# Editing a nanobody against a bacterial ABM domain-containing protein

The target was an ABM domain-containing protein from bacteria.

Target sequence: MPYIAMNNFQVSADQAEQFEERWRKRRSFLQDVPEFEHFQLLRGDEQEGIVHYVSHSTWASKDAFIDWTHSDSFVQAHRGDPIPKGMLQGHPQLECFDVVHIAD

Starting nanobody, numbered sequentially along the chain: QVQLQESGGGLVQAGGSLRLSCAASGSNSLIFAYGWYRQAPGKEREFVAGITNVGITEYADSVKGRFTISRDNAKNTVYLQMNSLKPEDTAVYYCAVTNNPDFYVELDDEDDFQYWGQGTQVTVSS

All structures here were computer models, and all binding outcomes were predicted from them rather than measured.

## Mutant 1: Asn100Met, Asp102Gln, Phe103Gln

With Asn100Met, Asp102Gln and Phe103Gln in the nanobody's CDR3 loop, computed binding fell far below that of the starting design, which remained the reference. Originally, binder Asn100 hydrogen-bonded to target Asn7, binder Asp102 bonded to target Asn7 and Ser55, and binder Phe103 lay against a largely hydrophobic patch including target Phe9, Phe19 and Trp23. The mutant could not be placed reliably on the target, and no single edit could be blamed.

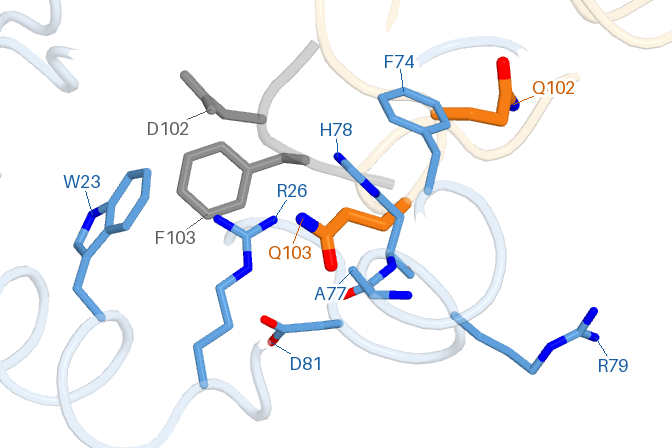
Asp102Gln and Phe103Gln laid onto the starting pose, with old side chains gray, new ones orange, and target residues including Trp23, Arg26 and His78 blue. In every panel, a dashed line is a polar contact in that particular model; the text follows the consensus of the predictions, so the two can differ.

## Mutant 2: Asp102Phe, Tyr115Leu

A mutant carrying Asp102Phe and Tyr115Leu in CDR3 was predicted to bind worse and was dropped. Neither new side chain could form hydrogen bonds, as the aspartate had with target Asn7 and Ser55 and the tyrosine with target Gln93. That was a plausible cause, although the mutant's position on the target was uncertain.

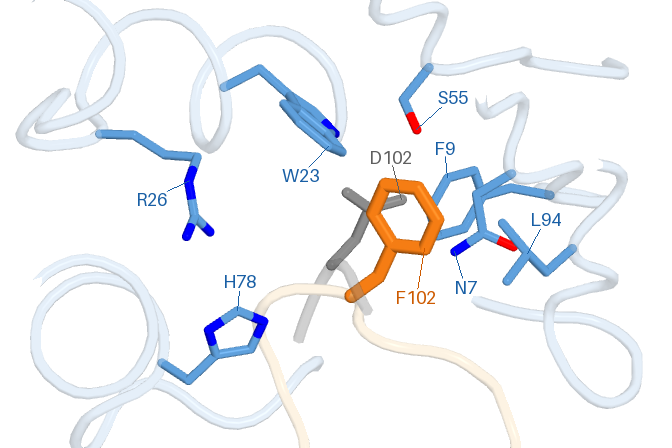
Asp102Phe near target Asn7, Trp23, Arg26 and Ser55.

## Mutant 3: Leu30Phe, Val54Ile, Phe103Leu

Combining Leu30Phe in CDR1, Val54Ile in CDR2 and Phe103Leu in CDR3 left computed binding about level, so the reference stood. The larger Phe30 added contacts with target Lys62 and Cys96, while binder Ile54 stayed against target His70 and Val75. The smaller Leu103 gave up target Phe19, Trp23 and Arg26 but reached Pro92. Either these hydrophobic swaps offset one another or each mattered little.

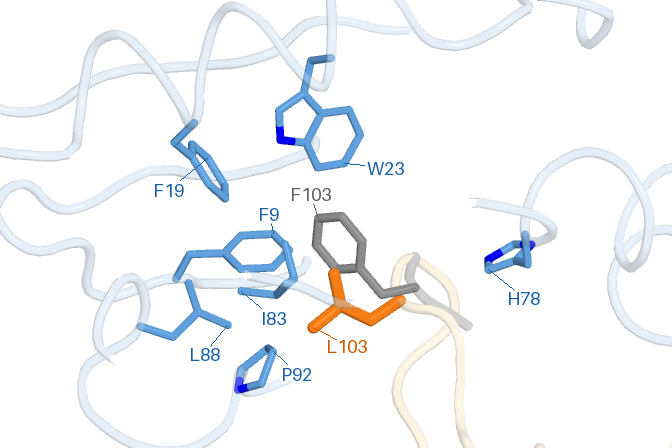
Phe103Leu with target Phe9, Trp23, Ile83 and Pro92.

## Mutant 4: Asn99Val, Asp102Tyr, Glu106Tyr

The CDR3 edits Asn99Val, Asp102Tyr and Glu106Tyr sent computed binding sharply down and were discarded. Binder Asn99 and Glu106 had only grazed the target, so replacing the hydrogen-bonded Asp102 with a bulky ring was the likeliest cause. No dependable model of the complex emerged to support this.

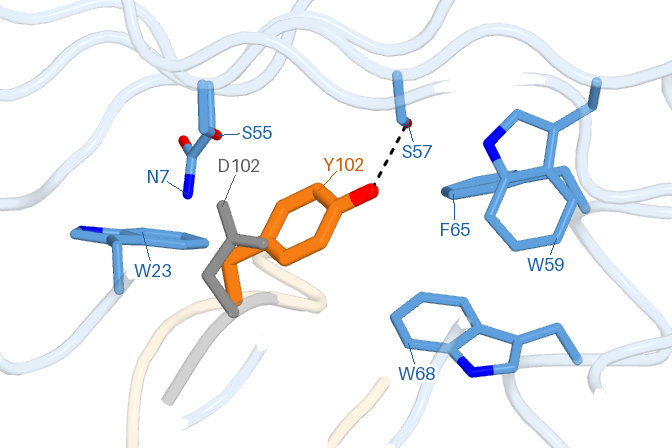
Asp102Tyr among target Asn7, Trp23, Ser55 and Trp68.

## Mutant 5: Thr52Asn

After Thr52Asn in CDR2, computed binding went up, and this mutant became the reference. Threonine had made no lasting contact, whereas the longer asparagine just reached target Val75. Elsewhere, binder Val54 gained target Ser71, and binder Phe103 traded target Phe19 for Asp81 and Pro82. With so faint a direct contact, the benefit may have come from an adjustment of the loops.

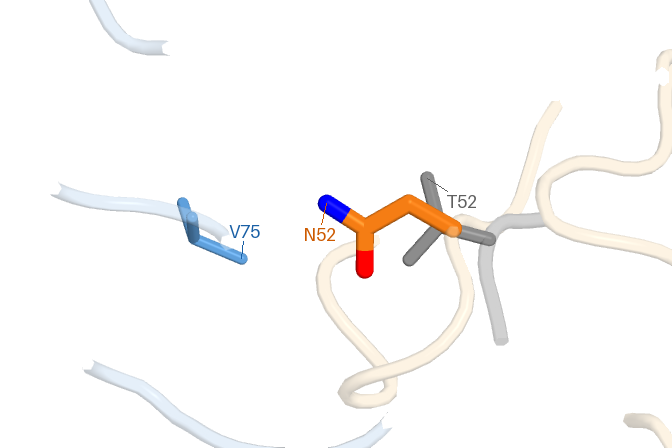
Thr52Asn beside target Val75.

## Mutant 6: Tyr104Thr

Tyr104Thr in CDR3 lowered computed binding and was not kept. The tyrosine had rested on target His78 and Arg79, with its backbone hydrogen-bonded to that of target Asp81 and Ile83. Threonine instead bonded to the backbone of target His78, and neighboring binder Phe103 lost target Asp81, Pro82 and Pro84. The broad ring probably helped hold the loop against this stretch.

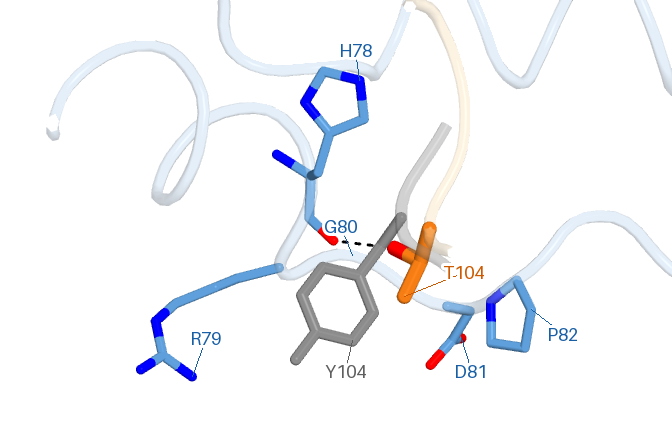
Tyr104Thr alongside target His78, Arg79 and Asp81.

## Mutant 7: Phe32Leu, Asn99Val

With Phe32Leu in CDR1 and Asn99Val in CDR3, the nanobody was predicted to bind worse, and the reference was retained. Binder Leu32 kept target Thr69 and gained Phe74, but lacked the aromatic ring's contact with target Leu94. Binder residue 99 only brushed that leucine before and after. Poorer packing by the smaller Leu32 was one possible cause, but the edits were not separated.

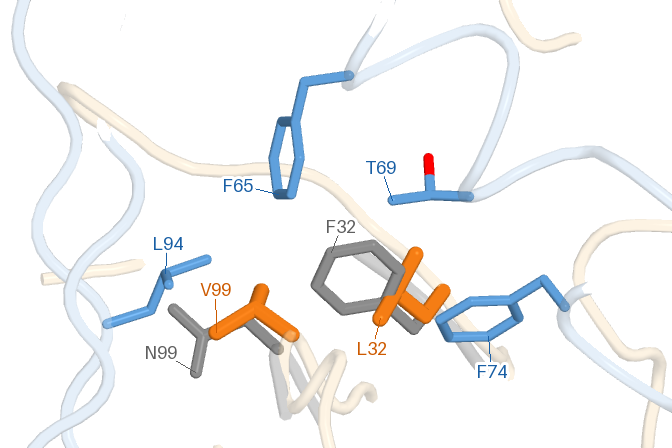
Phe32Leu and Asn99Val with target Thr69, Phe74 and Leu94.

## Mutant 8: Asn53Ser, Pro101Ile

With Asn53Ser in CDR2 and Pro101Ile in CDR3, the nanobody was predicted to bind better, and both edits joined Thr52Asn in the reference. Binder Ser53 preserved the hydrogen bond to the backbone of target Thr69. Binder Ile101 kept proline's contact with target Leu94 and extended to Asn7 and Phe65. Its branched side chain may have filled this mostly hydrophobic space more fully, though the serine could also have contributed.

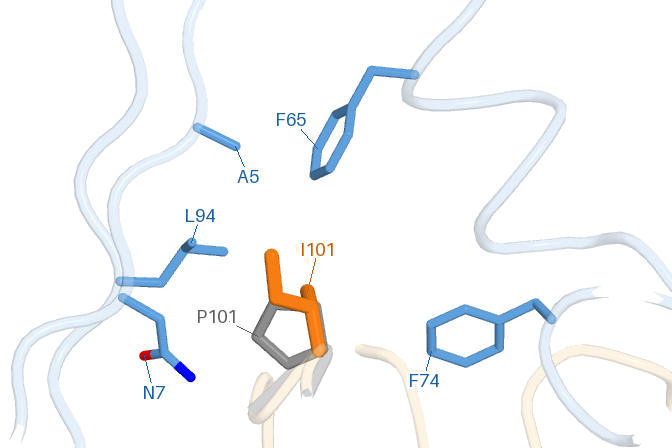
Pro101Ile near target Asn7, Phe65 and Leu94.

## Mutant 9: Phe103Lys

Phe103Lys made no appreciable difference to computed binding and was not adopted. The phenylalanine had touched target Phe9, Trp23 and the stretch from Asp81 to Pro84, while lysine merely skimmed target His78. Nearby, binder Asn100, Ile101 and Tyr104 gained target Pro92, Phe74 and Val75, respectively. These gains may have compensated for the missing ring, whose extensive contacts had not made it essential.

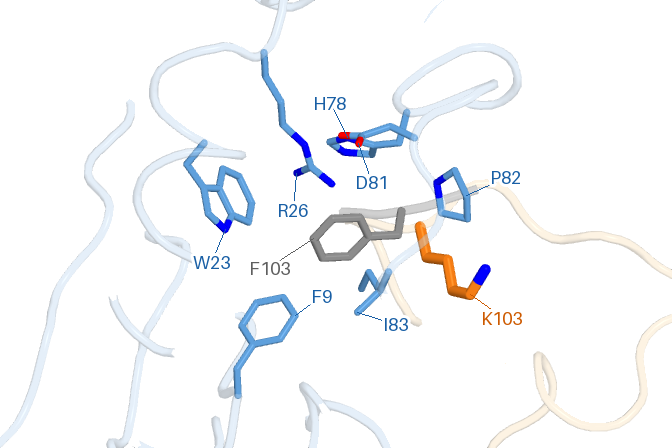
Phe103Lys with target Phe9, Trp23, His78 and Ile83.

## Mutant 10: Val54Ile, Asn100Asp, Phe103Lys

Together, Val54Ile, Asn100Asp and Phe103Lys raised computed binding, and all three entered the reference. Binder Ile54 covered target His70, Ser71 and Val75, as valine had. Binder Asp100 kept the hydrogen bond to target Asn7 and also met Pro92, while binder Asn52 settled against target Val75. Because the lysine alone had been neutral, the gain probably involved the larger Ile54, the charged Asp100 or the combination.

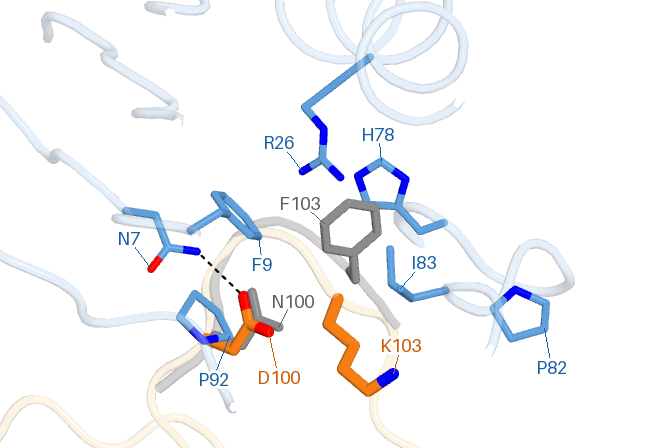
Phe103Lys and Asn100Asp near target Asn7, His78 and Pro92.

## Mutant 11: Asp102Ala

Asp102Ala drove computed binding steeply down, leaving the reference unchanged. The aspartate had hydrogen-bonded to target Asn7 and Ser55, formed a salt bridge with target Arg26 and lain against target Phe9 and Trp23. Alanine retained only the Phe9 contact. This single edit pointed to the carboxylate as an anchor for the interface.

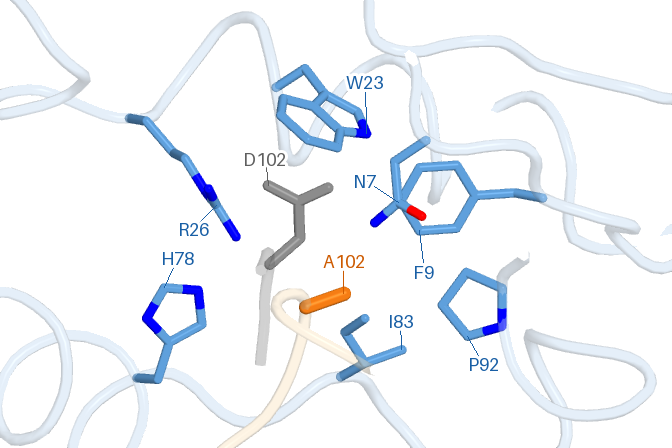
Asp102Ala among target Asn7, Phe9, Trp23 and Arg26.

## Mutant 12: Ile101Tyr, Asp102Tyr, Phe113Arg

The CDR3 mutant with Ile101Tyr, Asp102Tyr and Phe113Arg was predicted to bind far worse and was set aside. Binder Tyr101 kept most of isoleucine's contacts, but Tyr102 lay against target Phe9 and His78 without the aspartate's polar bonds. Binder Arg113 also lost a backbone hydrogen bond to target His91. Removing the carboxylate could have sufficed, so the other edits were hard to judge.

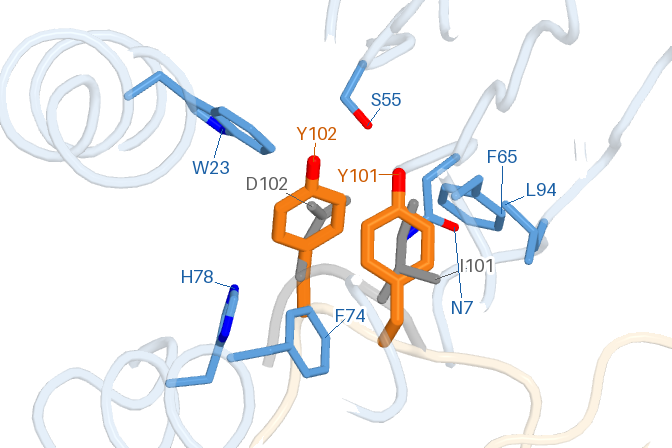
Ile101Tyr and Asp102Tyr with target Asn7, Phe65, Phe74 and His78.

## Mutant 13: Phe32Leu, Asn52Ile

When Phe32Leu was paired with Asn52Ile, computed binding went down, and neither was kept. Binder Leu32 again failed to reach target Leu94, while binder Ile52 touched target Val75 as asparagine had. Binder Ile101 also lost target Trp68 and Phe74. A second decline involving Leu32 suggested a preference for phenylalanine, without isolating it.

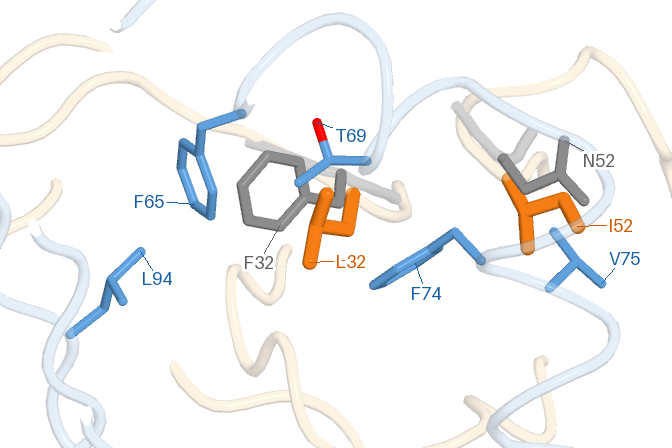
Phe32Leu and Asn52Ile near target Thr69, Val75 and Leu94.

## Mutant 14: Asp102Asn

Asp102Asn caused a large drop in computed binding, so aspartate stayed. Asparagine, similar in shape but uncharged, still hydrogen-bonded to target Asn7 and touched Phe9. However, it lost the bond to target Ser55, the contact with Trp23 and the salt bridge with Arg26. The site appeared to need negative charge as well as a suitable size.

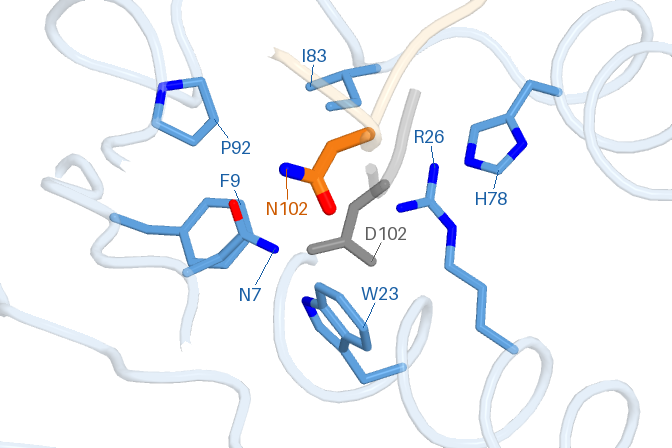
Asp102Asn beside target Asn7, Phe9 and Arg26.

## Mutant 15: Asn28Ser, Asp102Tyr

Asn28Ser in CDR1 and Asp102Tyr gave a mutant predicted to bind much worse, and the reference held. The shorter Ser28 lost the hydrogen bond to the backbone of target Leu94. Binder Tyr102 fitted against target Asn7, Trp23, Phe29 and Ser55 but formed no salt bridge. Aromatic packing seemed a poor substitute for the carboxylate, although the serine may have added to the loss.

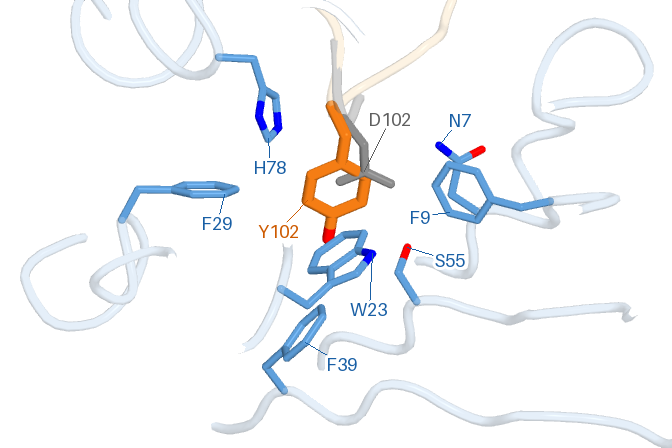
Asp102Tyr with target Asn7, Trp23, Phe29 and Ser55.

## Mutant 16: Ser53Asn, Asp102Ile

Under Ser53Asn and Asp102Ile, computed binding fell heavily, and both were rejected. The modeled complex was too uncertain to reveal new contacts. Nonpolar isoleucine could not have reproduced the aspartate's bonds to target Asn7, Ser55 and Arg26, making it the more probable cause.

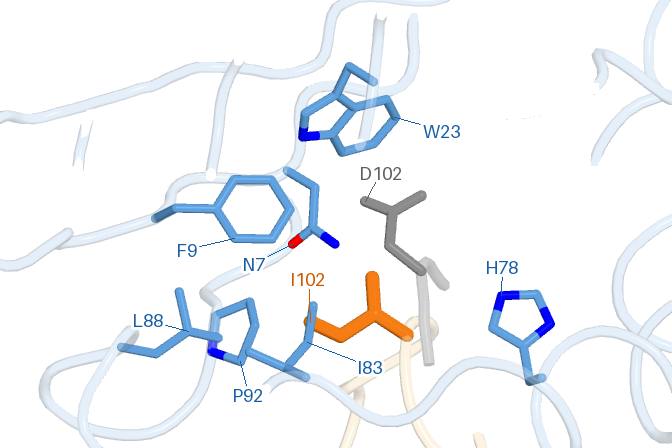
Asp102Ile near target Asn7, Phe9 and Trp23.

## Mutant 17: Asn52Leu

The Asn52Leu mutant was predicted to bind worse, so asparagine remained. Both side chains touched target Val75 and no other contacts changed, leaving the decline unexplained. The polar amide may have suited the surroundings or the shape of CDR2 better than a hydrocarbon did.

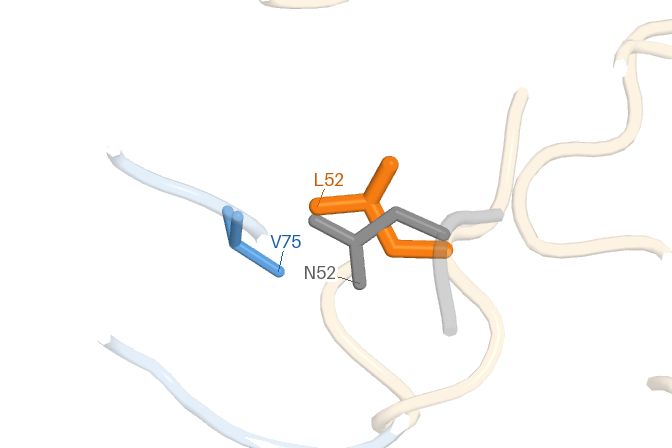
Asn52Leu next to target Val75.

## Mutant 18: Asn52Thr, Ser53Asn, Thr98Ser

Two reversions, Asn52Thr and Ser53Asn, together with Thr98Ser in CDR3, took computed binding far down and were not carried forward. Binder Thr52 lost target Val75, binder Asn53 kept the bond to target Thr69, and binder residue 98 had no stable contact in either form. Binder Ile54 lost target Ser71, and binder Ile101 lost target Trp68 and Phe74. This suggested indirect effects on loop positioning, though each edit's share was unknown.

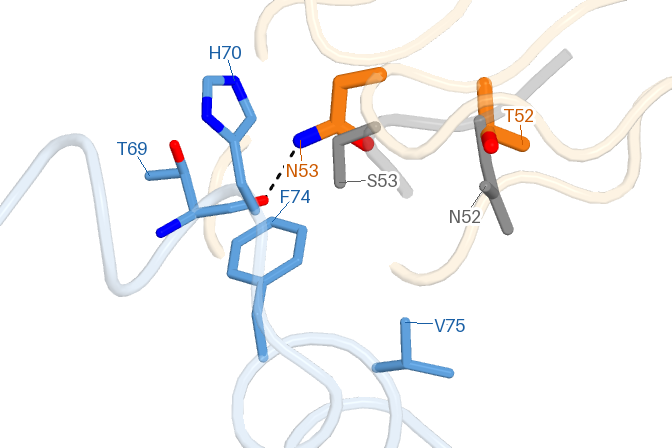
Ser53Asn and Asn52Thr with target Thr69, His70 and Val75.

## Mutant 19: Gln114Glu

Gln114Glu in CDR3 left computed binding essentially unchanged, and the reference kept glutamine. Glutamate still rested on target His91 but lacked the amide donor that had bonded to the backbone of target Pro92. That hydrogen bond apparently contributed little overall.

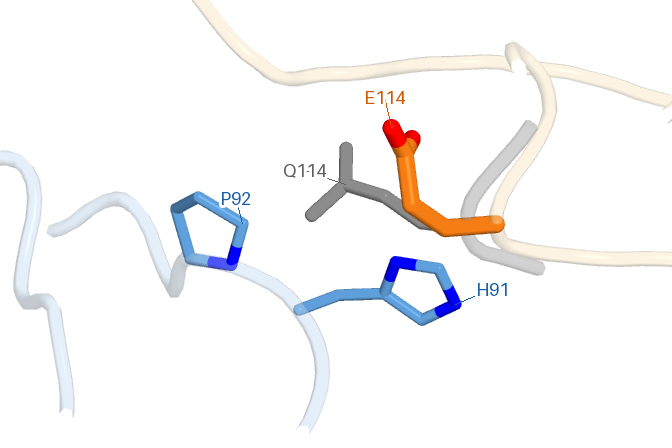
Gln114Glu beside target His91 and Pro92.

## The resulting design

Mutant 10 was the best design overall, carrying Thr52Asn, Asn53Ser, Val54Ile, Asn100Asp, Pro101Ile and Phe103Lys. It was predicted to bind far better than the starting nanobody, with moderate confidence in its modeled interface.

Final sequence: QVQLQESGGGLVQAGGSLRLSCAASGSNSLIFAYGWYRQAPGKEREFVAGINSIGITEYADSVKGRFTISRDNAKNTVYLQMNSLKPEDTAVYYCAVTNDIDKYVELDDEDDFQYWGQGTQVTVSS

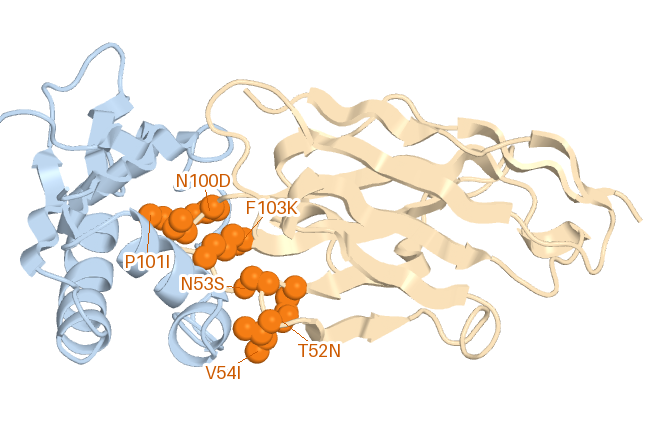
The final complex, with the target pale blue, the binder pale orange and side chains that differ from the start as orange spheres.

## What this target wanted from a binder

Above all, the predictions favored aspartate at binder position 102, where a short, negatively charged side chain met target Asn7, Ser55 and Arg26. Beside it, the favored design placed a hydrogen-bonding Asp100 against target Asn7 and a branched, hydrophobic Ile101 against target Phe65, Trp68, Phe74 and Leu94. Aromatic rings were preferred at binder position 104, along target His78 and Arg79, and less certainly at binder position 32, against target Leu94. In CDR2, the favored combination was polar Asn52, small Ser53 and hydrophobic Ile54, facing the target from Thr69 to Val75. The evidence for binder positions 32, 53, 54, 100 and 101 came only from combined edits.

Binder position 103 tolerated lysine, and position 114 tolerated glutamate. The predictions argued against shrinking binder Tyr104 to threonine, making binder Asn52 hydrophobic and, most strongly, replacing binder Asp102, even with asparagine.